Nanobody mutations against an archaeal ribosomal protein

The target is a ribosomal L7Ae/L30e/S12e/Gadd45 family protein from Archaea: MIDLIKEVKDTLKDGKVVLGAEQTTKLMKQGKLNKVFLSSNCKEDVQKDLQKYAKISKVKLVNLSIPNKELGIICKKPFSISMIGVLE

The starting nanobody, numbered like the target from the first residue shown, is: QVQLQESGGGLVQAGGSLRLSCAASGTIFSRLAMGWYRQAPGKERELVAGIDRDGDTYYADSVKSRFTISRDNAKNTVYLQMNSLKPEDTAVYYCAAYDYRNLRNPYWGQGTQVTVSS

Predicted complex (target, then binder):
């Protein structure tokens, strides 16, 4: 059984991440990401657009079972986070 | 460059109240997410409360229902209303500002001391 929350925490410790939809989408379009973690409640239109770019850039999309507010807590940030981009 | 200045700290008896303010300059305040962190001696800095640019709020379990974060975009200021203060709330309180270009690394204020005596 893969522990996706542990993977997120380990990735955050490594420090090669960007947080939030805006930076994640920008770097995906530039081909600088290998993976994106998505909160369970990422908006449908955002997720649909992300899937298009992920196919072109061959980025792995990982759907988490936790909502954006809980992901913000895991990242120790005072805001909700719907996606985390993992750099190359 | 974003500059943050906290105020409103001080010494207060347990059960009392304080209101912290954090004034921001050097950027478009309404586009920032804002947070309050605190650090007690010998402990790591911890998130206390947050407010994003849309006004959604965030609270640590330890301060829920006692603390209220708010923002006034016209005054470029974030507030932390602290009620029912306890000695364990004693810490240096830091204002943090997050820009979309780097949500990992905030700008920090210099901090304001809050001391709650029994």
């Amino acid at each position: 059984m893969i522990d996706l929350i542990k993977e997120v925490k380990d990735t955050l410790k490594d420090g090669k991440v960007v947080l939030g939809a805006e930076q994640t989408t920008k770097l995906m379009k530039q081909g600088k990401l290998n993976k994106v973690f998505l909160s369970s409640n990422c908006k449908e239109d955002v997720q649909k657009d992300l899937q298009k770019y992920a196919k072109i850039s061959k980025v792995k999309l990982v759907n988490l079972s936790i909502p954006n507010k809980e992901l913000g807590i895991i990242c120790k940030k005072p805001f909700s986070i719907s996606m985390i981009g993992v750099l190359e | 460059q974003v500059q943050l200045q906290e105020s409103g700290g001080g010494l207060v008896q347990a059960g009392g109240s304080l209101r912290l303010s954090c004034a921001a300059s050097g950027t478009i305040f309404s586009r920032l997410a804002m947070g309050w962190y605190r650090q007690a001696p010998g402990k790591e800095r911890e998130l206390v409360a947050g407010i994003d640019r849309d006004g959604d709020t965030y609270y640590a379990d330890s301060v829920k229902s006692r603390f209220t974060i708010s923002r006034d975009n016209a005054k470029n200021t974030v507030y932390l209303q602290m009620n029912s203060l306890k000695p364990e709330d004693t810490a240096v309180y830091y204002c943090a500002a997050y820009d979309y270009r780097n949500l990992r690394n905030p700008y920090w204020g210099q901090g304001t001391q809050v001391t709650v005596s029994s």

All structures and binding effects described here are computed predictions; none has been measured.

1. What happens to the starting nanobody, the first working design, when Ala33Asn in CDR1 and Arg104Leu in CDR3 are made together? The mutant is predicted to stabilize the complex, and both mutations carry forward. Ala33 rests against the target's Phe79, and Asn33 does the same. The Arg104 side chain hydrogen-bonds to the backbone of the target's Gly15 and lies against Gly15, Val17 and Leu19. Leu104 gives up Gly15 but stays on Val17 and Leu19, and residue 104's own backbone keeps its hydrogen bond to the target's Lys77. Leucine, being nonpolar, probably suits Val17 and Leu19 better than a charged arginine, though the pair does not show what each mutation contributes.

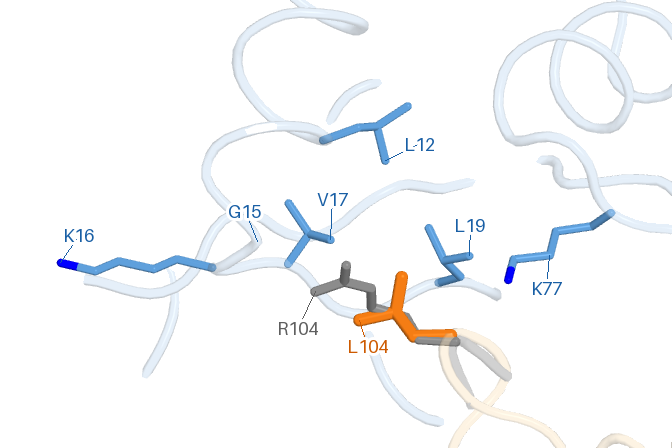
Close-up of Arg104Leu, with the old side chain in gray, the new one in orange and the target's residues, including Val17, Leu19 and Lys77, in blue. In every panel, a dashed line is a polar contact in that particular model; the discussion ignores those that don't recur across predictions.

2. Can the working design take Gly50Asp in CDR2 along with Arg101Gly in CDR3? Computed binding goes down sharply, and neither mutation is kept. Before the change, both residues sit at the edge of things: Gly50 only grazes the target's Pro78, and Arg101 only grazes its Gln23. In the mutant, the model cannot place the nanobody reliably, so there are no new contacts to read. A charged aspartate may be a poor neighbor for nonpolar Pro78, but that is an inference, and the loss of Arg101 could matter too.

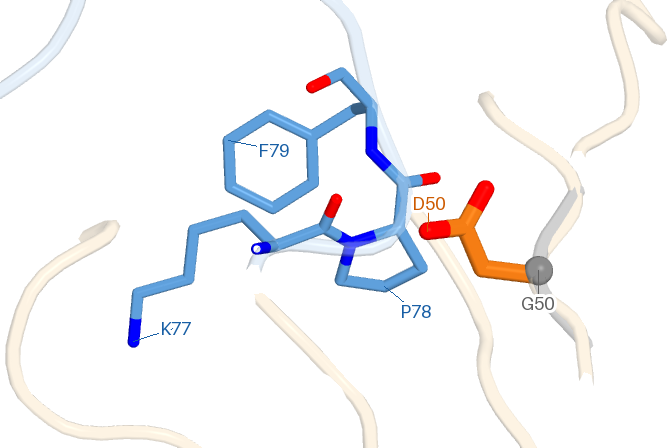
Close-up of Gly50Asp, laid onto the earlier design's pose, with the target's Lys77, Pro78 and Phe79.

3. How does the working design respond to Ile51Val in CDR2 combined with Tyr98Met and Tyr100Phe in CDR3? This triple mutant is predicted to destabilize the complex strongly, so the working design stays as it is. In that design, Ile51 touches the target's Pro78 lightly, Tyr98 lies against Lys77, Pro78 and Phe79, and Tyr100 lies against Glu22. The mutant has no dependable predicted pose. One possible reason is that Met98 removes an aromatic ring from beside Pro78 and Phe79, but three simultaneous changes leave the cause open.

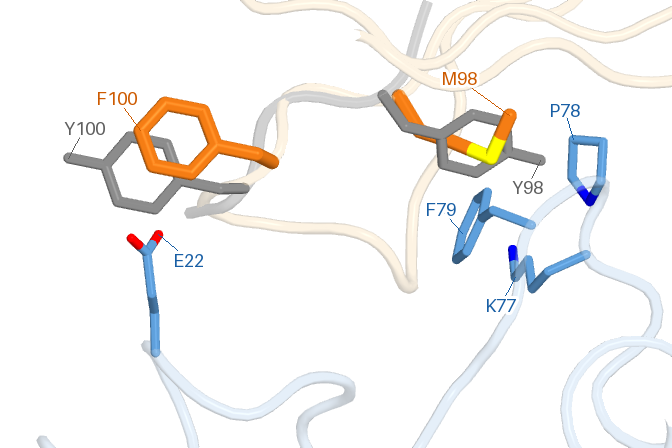
Close-up of Tyr98Met and Tyr100Phe, with the target's Glu22, Lys77, Pro78 and Phe79.

4. What do Asn33Ser in CDR1, Asp54Gly in CDR2 and Leu104Phe in CDR3 do as a set? Predicted affinity is lower, and all three are dropped. Ser33 still rests against the target's Phe79, as Asn33 does, and residue 54 has no lasting contact with the target in either version. Phe104 keeps Val17, Leu19 and the backbone hydrogen bond to Lys77, and it even adds Gly15. The contacts therefore do not explain the loss. Phenylalanine may simply be too bulky here, but the set cannot confirm it.

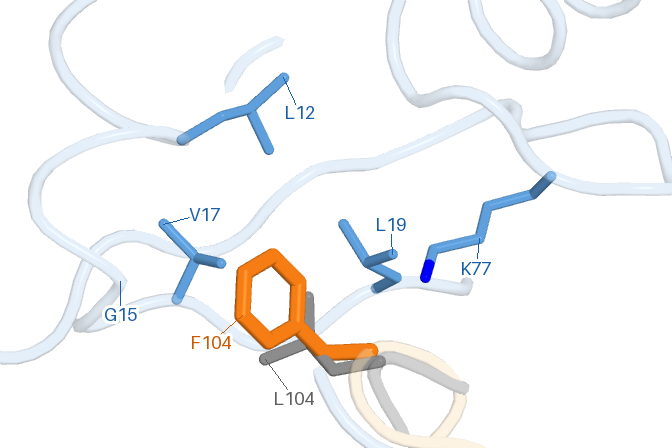
Close-up of Leu104Phe, with the target's Gly15, Val17, Leu19 and Lys77.

5. Suppose Gly50Ala in CDR2 is joined by Tyr98Trp and Tyr100Gln in CDR3: which way does the prediction move? Predicted binding is improved, and all three mutations enter the working design. Ala50 now sits firmly against the target's Pro78, which Gly50 only grazed. Trp98 keeps Pro78 and Phe79 but leaves Lys77. Gln100 exchanges Tyr100's contact with Glu22 for light touches on Leu19, Glu22 and Gln23. Nearby, the backbone of the binder's Leu103 gains a hydrogen bond to Lys77. The added nonpolar surface at 50 and 98 plausibly helps against Pro78, but the credit cannot be divided among the three.

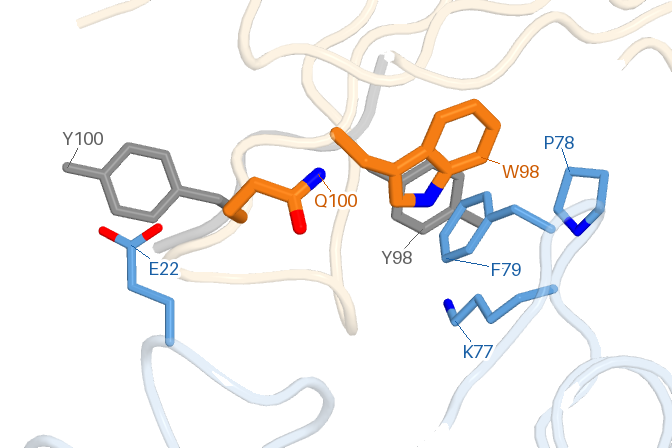
Close-up of Tyr98Trp and Tyr100Gln, with the target's Glu22, Lys77, Pro78 and Phe79.

6. What follows from Arg31Lys in CDR1, Tyr58Phe in CDR2 and Trp98Glu in CDR3? Computed binding drops by a large margin, and the working design is left alone. There, Arg31 just reaches the target's Glu22, while Tyr58 and Trp98 both lie against Pro78 and Phe79. The mutant yields no trustworthy pose to compare. Trp98Glu is a natural suspect, since it puts a charge where a large aromatic side chain met a proline and a phenylalanine, but the other two mutations cannot be cleared.

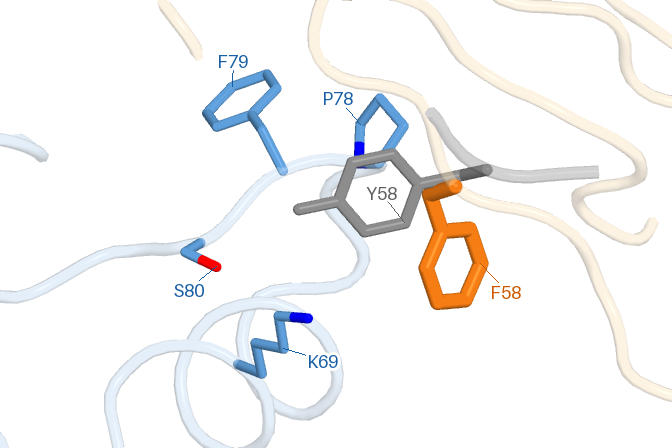
Close-up of Tyr58Phe, with the target's Lys69, Pro78, Phe79 and Ser80.

7. Is Trp98 in CDR3 replaceable by tyrosine, in a mutant that combines Trp98Tyr with Arg31Leu in CDR1? The pair is predicted to destabilize the complex greatly, and neither mutation is adopted. Yet Tyr98 still reaches the target's Pro78 and Phe79. Leu31 loses the slight contact with Glu22, but the binder's Arg53 forms a salt bridge with that glutamate and Gln100 settles against it. On contacts alone the mutant looks sound, so they do not account for the result. Tyrosine's smaller aromatic surface is one possible reason.

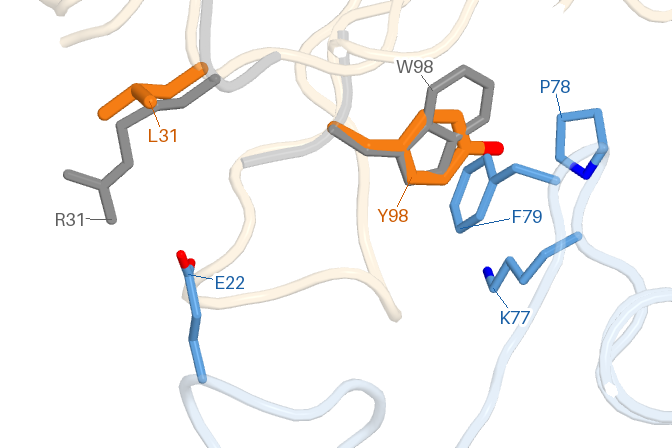
Close-up of Trp98Tyr and Arg31Leu, with the target's Glu22, Lys77, Pro78 and Phe79.

8. Would a larger, aromatic side chain serve at CDR3 position 103, as in the single mutation Leu103Tyr? Predicted affinity is lower, and leucine stays. Leu103 lies against the target's Leu19 and Phe79, with its backbone hydrogen-bonded to Lys77. Tyr103 keeps all of that and also touches Gly20 and Ile81, while Gln100 moves onto Glu22. More contacts thus accompany a weaker prediction. Tyrosine's extra bulk or its polar hydroxyl may fit this nonpolar spot less well, though the contacts themselves do not show it.

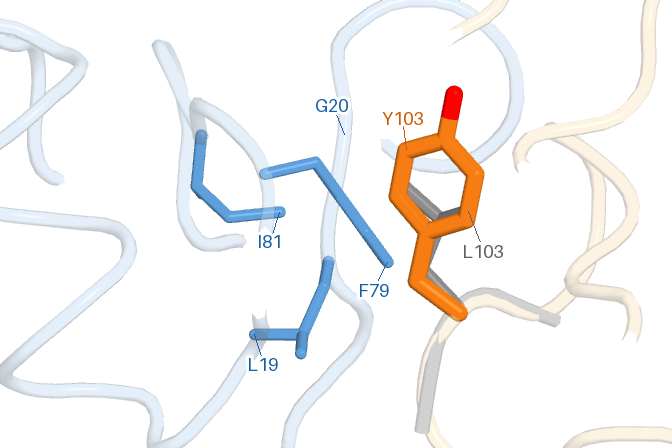
Close-up of Leu103Tyr, with the target's Leu19, Gly20, Phe79 and Ile81.

9. What if position 98 becomes phenylalanine, through Trp98Phe in CDR3, while Arg31Ser changes CDR1? Predicted binding is reduced, and the working design remains unchanged. Phe98 still lies against the target's Phe79 but no longer against Pro78, which Trp98 covers as well. Ser31 loses the faint contact with Glu22, although the binder's Arg53 now forms a salt bridge there. The smaller ring's loss of Pro78 is a reasonable explanation, with the caveat that two mutations are in play.

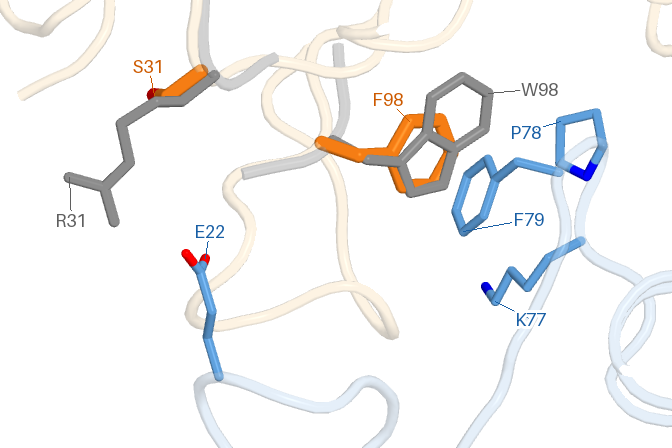
Close-up of Trp98Phe and Arg31Ser, with the target's Glu22, Lys77, Pro78 and Phe79.

10. And what does Arg31Leu in CDR1 do by itself? Predicted binding is essentially unchanged, so the mutation is not carried forward. Arg31 only brushes the target's Glu22 in this working design, and Leu31 has no lasting contact at all, so little is given up. The result also sheds light on the earlier pairing of Arg31Leu with Trp98Tyr: since leucine at 31 costs almost nothing alone, that large predicted loss points to tyrosine at 98, or to the two acting together.

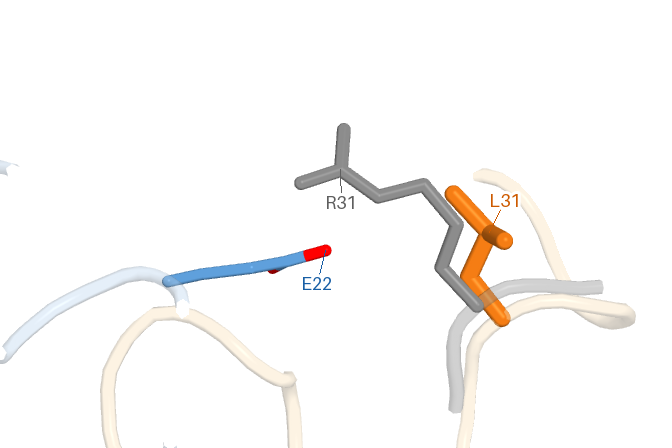
Close-up of Arg31Leu, with the target's Glu22.

11. How does the working design fare with Arg31Lys in CDR1 and Asp52Tyr in CDR2? Computed binding goes down by a wide margin, and both mutations are discarded. Both original residues have only marginal contacts, Arg31 with the target's Glu22 and Asp52 with its Phe79. The mutant loses any reliable placement, so the contacts cannot say why. Lysine keeps the positive charge at 31, which makes the much bulkier tyrosine at 52 the likelier problem, but this remains a guess.

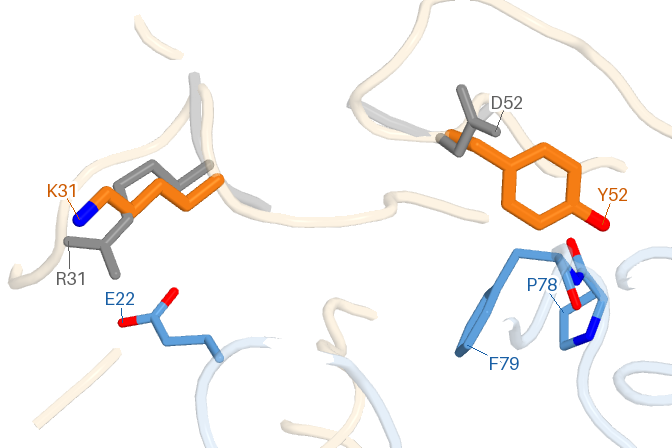
Close-up of Asp52Tyr and Arg31Lys, laid onto the earlier design's pose, with the target's Glu22, Pro78 and Phe79.

12. What is the effect of Ala50Lys in CDR2 together with Leu103Ala in CDR3? The mutant is predicted to destabilize the complex severely, and the working design keeps Ala50 and Leu103. Ala50 lies against the target's Pro78. Leu103 lies against Leu19 and Phe79 and hydrogen-bonds to Lys77 through its backbone. No credible pose is predicted for the mutant. Lysine brings charge to a nonpolar contact, and alanine strips away most of leucine's nonpolar bulk; either could be responsible.

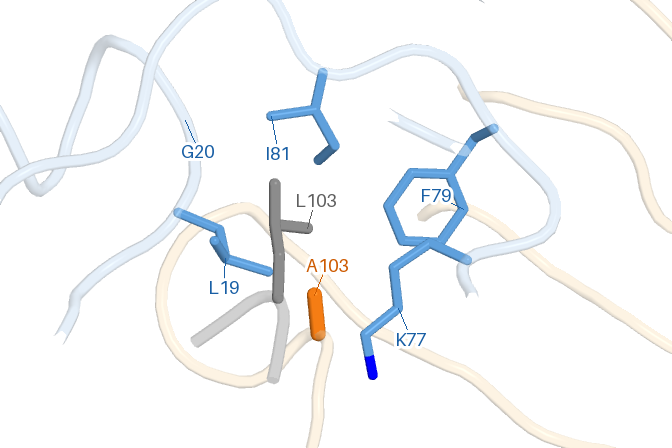
Close-up of Leu103Ala, laid onto the earlier design's pose, with the target's Leu19, Lys77, Phe79 and Ile81.

13. Does CDR3 position 104 accept tyrosine when Leu104Tyr is the only change? Computed binding goes down, and Leu104 is retained. The listed contacts are identical before and after: both side chains lie against the target's Val17 and Leu19, and both residues hydrogen-bond to Lys77 through the backbone. The contacts therefore offer no explanation. A plausible one is that tyrosine is bulkier and more polar than this nonpolar patch favors.

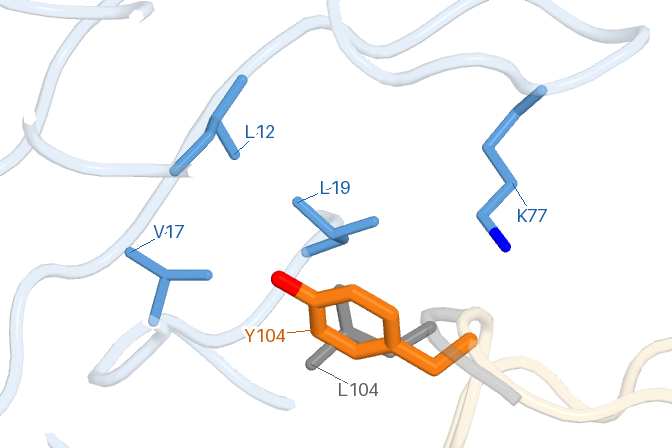
Close-up of Leu104Tyr, with the target's Leu12, Val17, Leu19 and Lys77.

14. What comes of Tyr58Leu in CDR2 paired with Leu103Phe in CDR3? Predicted affinity is far lower, and neither mutation is kept. Tyr58 lies against the target's Pro78 and Phe79, while Leu103 covers Leu19 and Phe79 and holds Lys77 with its backbone. The model finds no convincing pose for the mutant, so it is unclear which contact fails first. Both new side chains are nonpolar, which suggests that greasiness alone is not enough at these positions; size may matter as well.

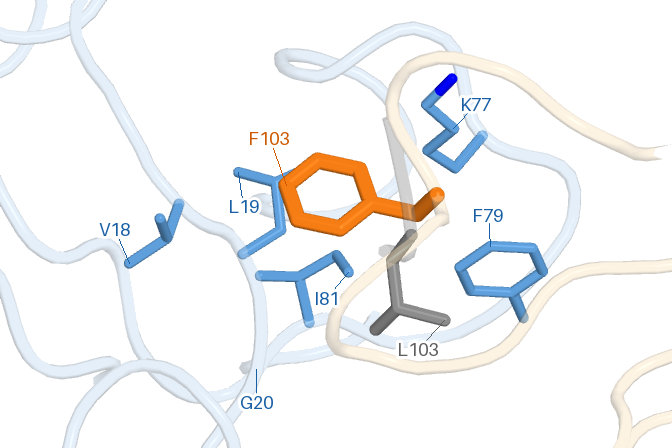
Close-up of Leu103Phe, laid onto the earlier design's pose, with the target's Leu19, Lys77, Phe79 and Ile81.

15. What if Leu104Tyr returns, this time accompanied by Gln100Asn, also in CDR3? Predicted binding is heavily reduced, and the working design stands. Tyr104 again keeps the target's Val17 and Leu19 and its backbone hydrogen bond to Lys77. Asn100 lies against Glu22, where Gln100 lightly touches Leu19, Glu22 and Gln23. The neighboring Leu103 loses its backbone hydrogen bond to Lys77. Leu104Tyr alone has a smaller predicted cost, so adding Asn100 appears to make matters worse, perhaps through that lost bond.

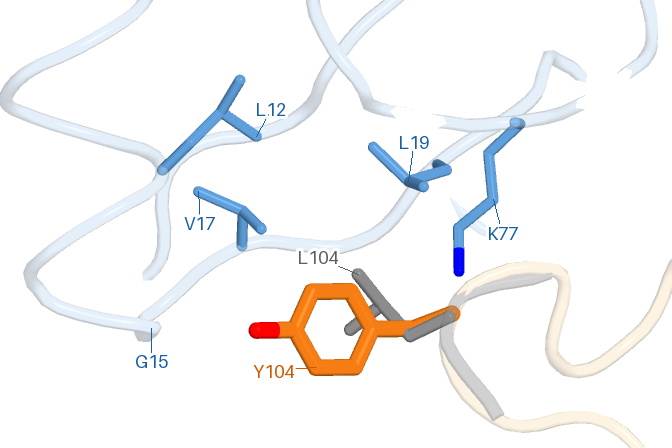
Close-up of Leu104Tyr, with the target's Gly15, Val17, Leu19 and Lys77.

16. How does the single mutation Tyr58Asn in CDR2 change the picture? It is predicted to stabilize the complex by a large margin, and Asn58 joins the working design. Tyr58 lies against the target's Pro78 and Phe79. Asn58 gives up that packing, and its side chain instead hydrogen-bonds to the backbone of Pro78. A compact polar side chain that makes a specific bond seems to be worth more here than a broad aromatic one, and because nothing else changes, the predicted gain belongs to this mutation.

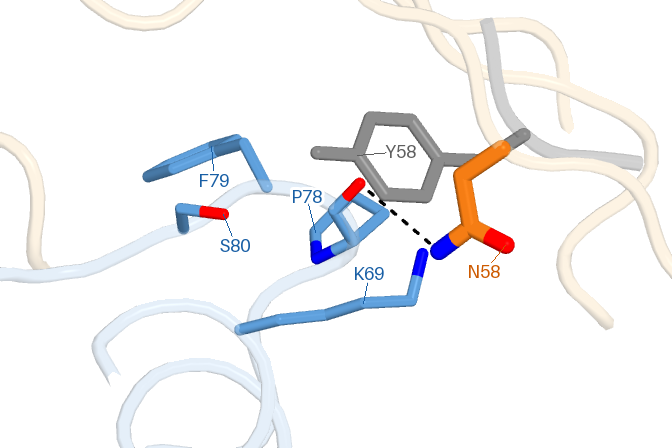
Close-up of Tyr58Asn, with the target's Lys69, Pro78, Phe79 and Ser80.

17. What happens if tyrosine is put back at 58 through Asn58Tyr, with Gln100Tyr added in CDR3? Computed binding goes down, and both mutations are rejected. Tyr58 rests against the target's Pro78 but lacks the hydrogen bond that Asn58 makes to its backbone. Tyr100 lies against Glu22, yet the salt bridge between the binder's Arg31 and that same glutamate disappears. Losing two polar interactions fits the weaker prediction, although the share due to each mutation is unknown.

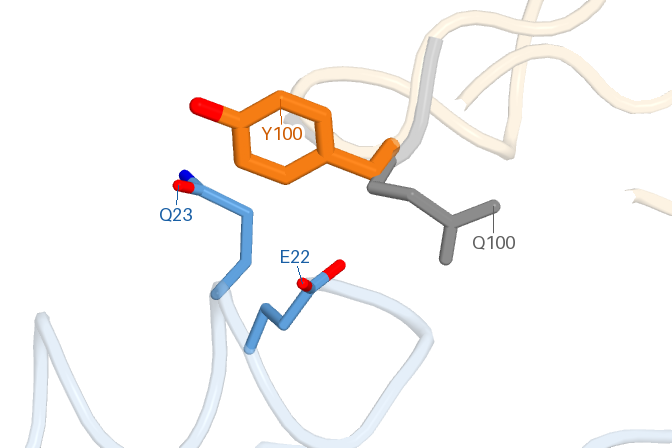
Close-up of Gln100Tyr, with the target's Glu22 and Gln23.

18. Can Ala50Lys in CDR2 and Leu104Phe in CDR3 work in the updated design? The pair is predicted to destabilize the complex strongly, and the working design does not change. Ala50 lies against the target's Pro78; Leu104 lies against Val17 and Leu19 and bonds to Lys77 through its backbone. With the mutations, no stable placement emerges. A charged lysine facing Pro78 is a reasonable suspect, but Phe104 may contribute.

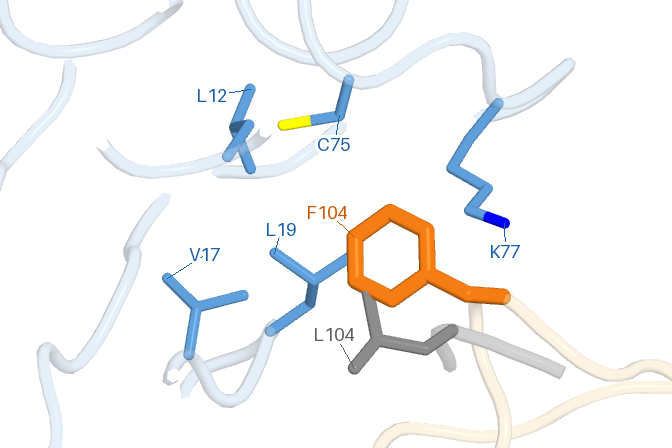
Close-up of Leu104Phe, laid onto the earlier design's pose, with the target's Val17, Leu19, Cys75 and Lys77.

19. Finally, what does the single mutation Leu103Gln do in CDR3? Predicted affinity is much lower, and Leu103 remains. Gln103 still lies against the target's Phe79, but the contact with Leu19 and the backbone hydrogen bond to Lys77 are both gone. A polar side chain is probably a poor match for this nonpolar pocket, and here the loss can be assigned to the one mutation.

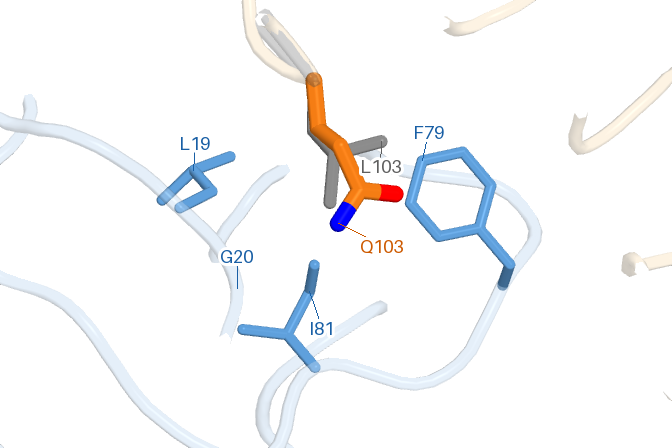
Close-up of Leu103Gln, with the target's Leu19, Gly20, Phe79 and Ile81.

The best design overall is therefore the one that took in Tyr58Asn. It differs from the start by Ala33Asn, Gly50Ala, Tyr58Asn, Tyr98Trp, Tyr100Gln and Arg104Leu, and its computed binding is far better than the starting nanobody's: QVQLQESGGGLVQAGGSLRLSCAASGTIFSRLNMGWYRQAPGKERELVAAIDRDGDTNYADSVKSRFTISRDNAKNTVYLQMNSLKPEDTAVYYCAAWDQRNLLNPYWGQGTQVTVSS

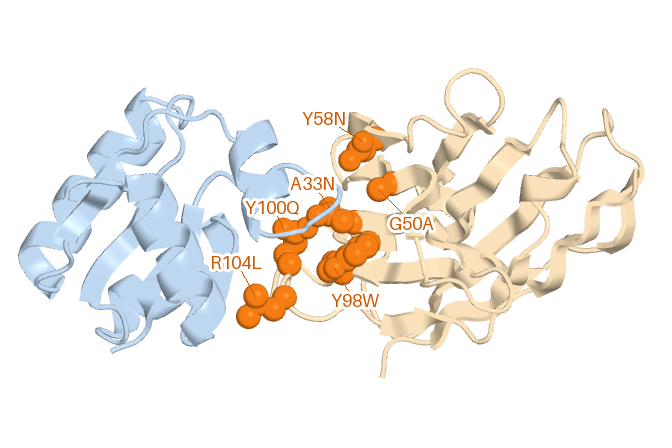
The whole final complex, with the target in pale blue, the binder in pale orange and the side chains that differ from the start as orange spheres.

What does this target want from a binder? The predictions favor a mostly nonpolar CDR3 surface against the target's Val17, Leu19, Pro78 and Phe79. Leucine is the best side chain tried at 103 and at 104. At 103, tyrosine and glutamine each lower predicted binding on their own; at 104, tyrosine does so alone, and phenylalanine appears only in mutants that fare worse. Position 98 favors tryptophan: in the later designs, every mutant with a smaller or charged side chain there does worse, though always alongside other changes.

In CDR2, a small nonpolar alanine at 50 suits Pro78, and charged side chains there are best avoided, since aspartate and lysine occur only in mutants with large predicted losses. Position 58 favors asparagine, whose side chain bonds to the Pro78 backbone; this is the clearest single gain. In CDR1, Asn33 rests against Phe79, but its own value is never isolated.

Around the target's Glu22, positive charge makes sense: Arg31 and Arg53 both form salt bridges with it in the final design. Arg31 looked dispensable when it only brushed Glu22, and it has not been tested alone since the salt bridge formed. Gln100 belongs to the best design, but its separate contribution is also unknown.

Last, more contact is not always better. Tyrosine at 103 touches more of the target than leucine does, yet its predicted binding is lower. The predictions favor side chains that match each spot in size and polarity over those that merely reach further.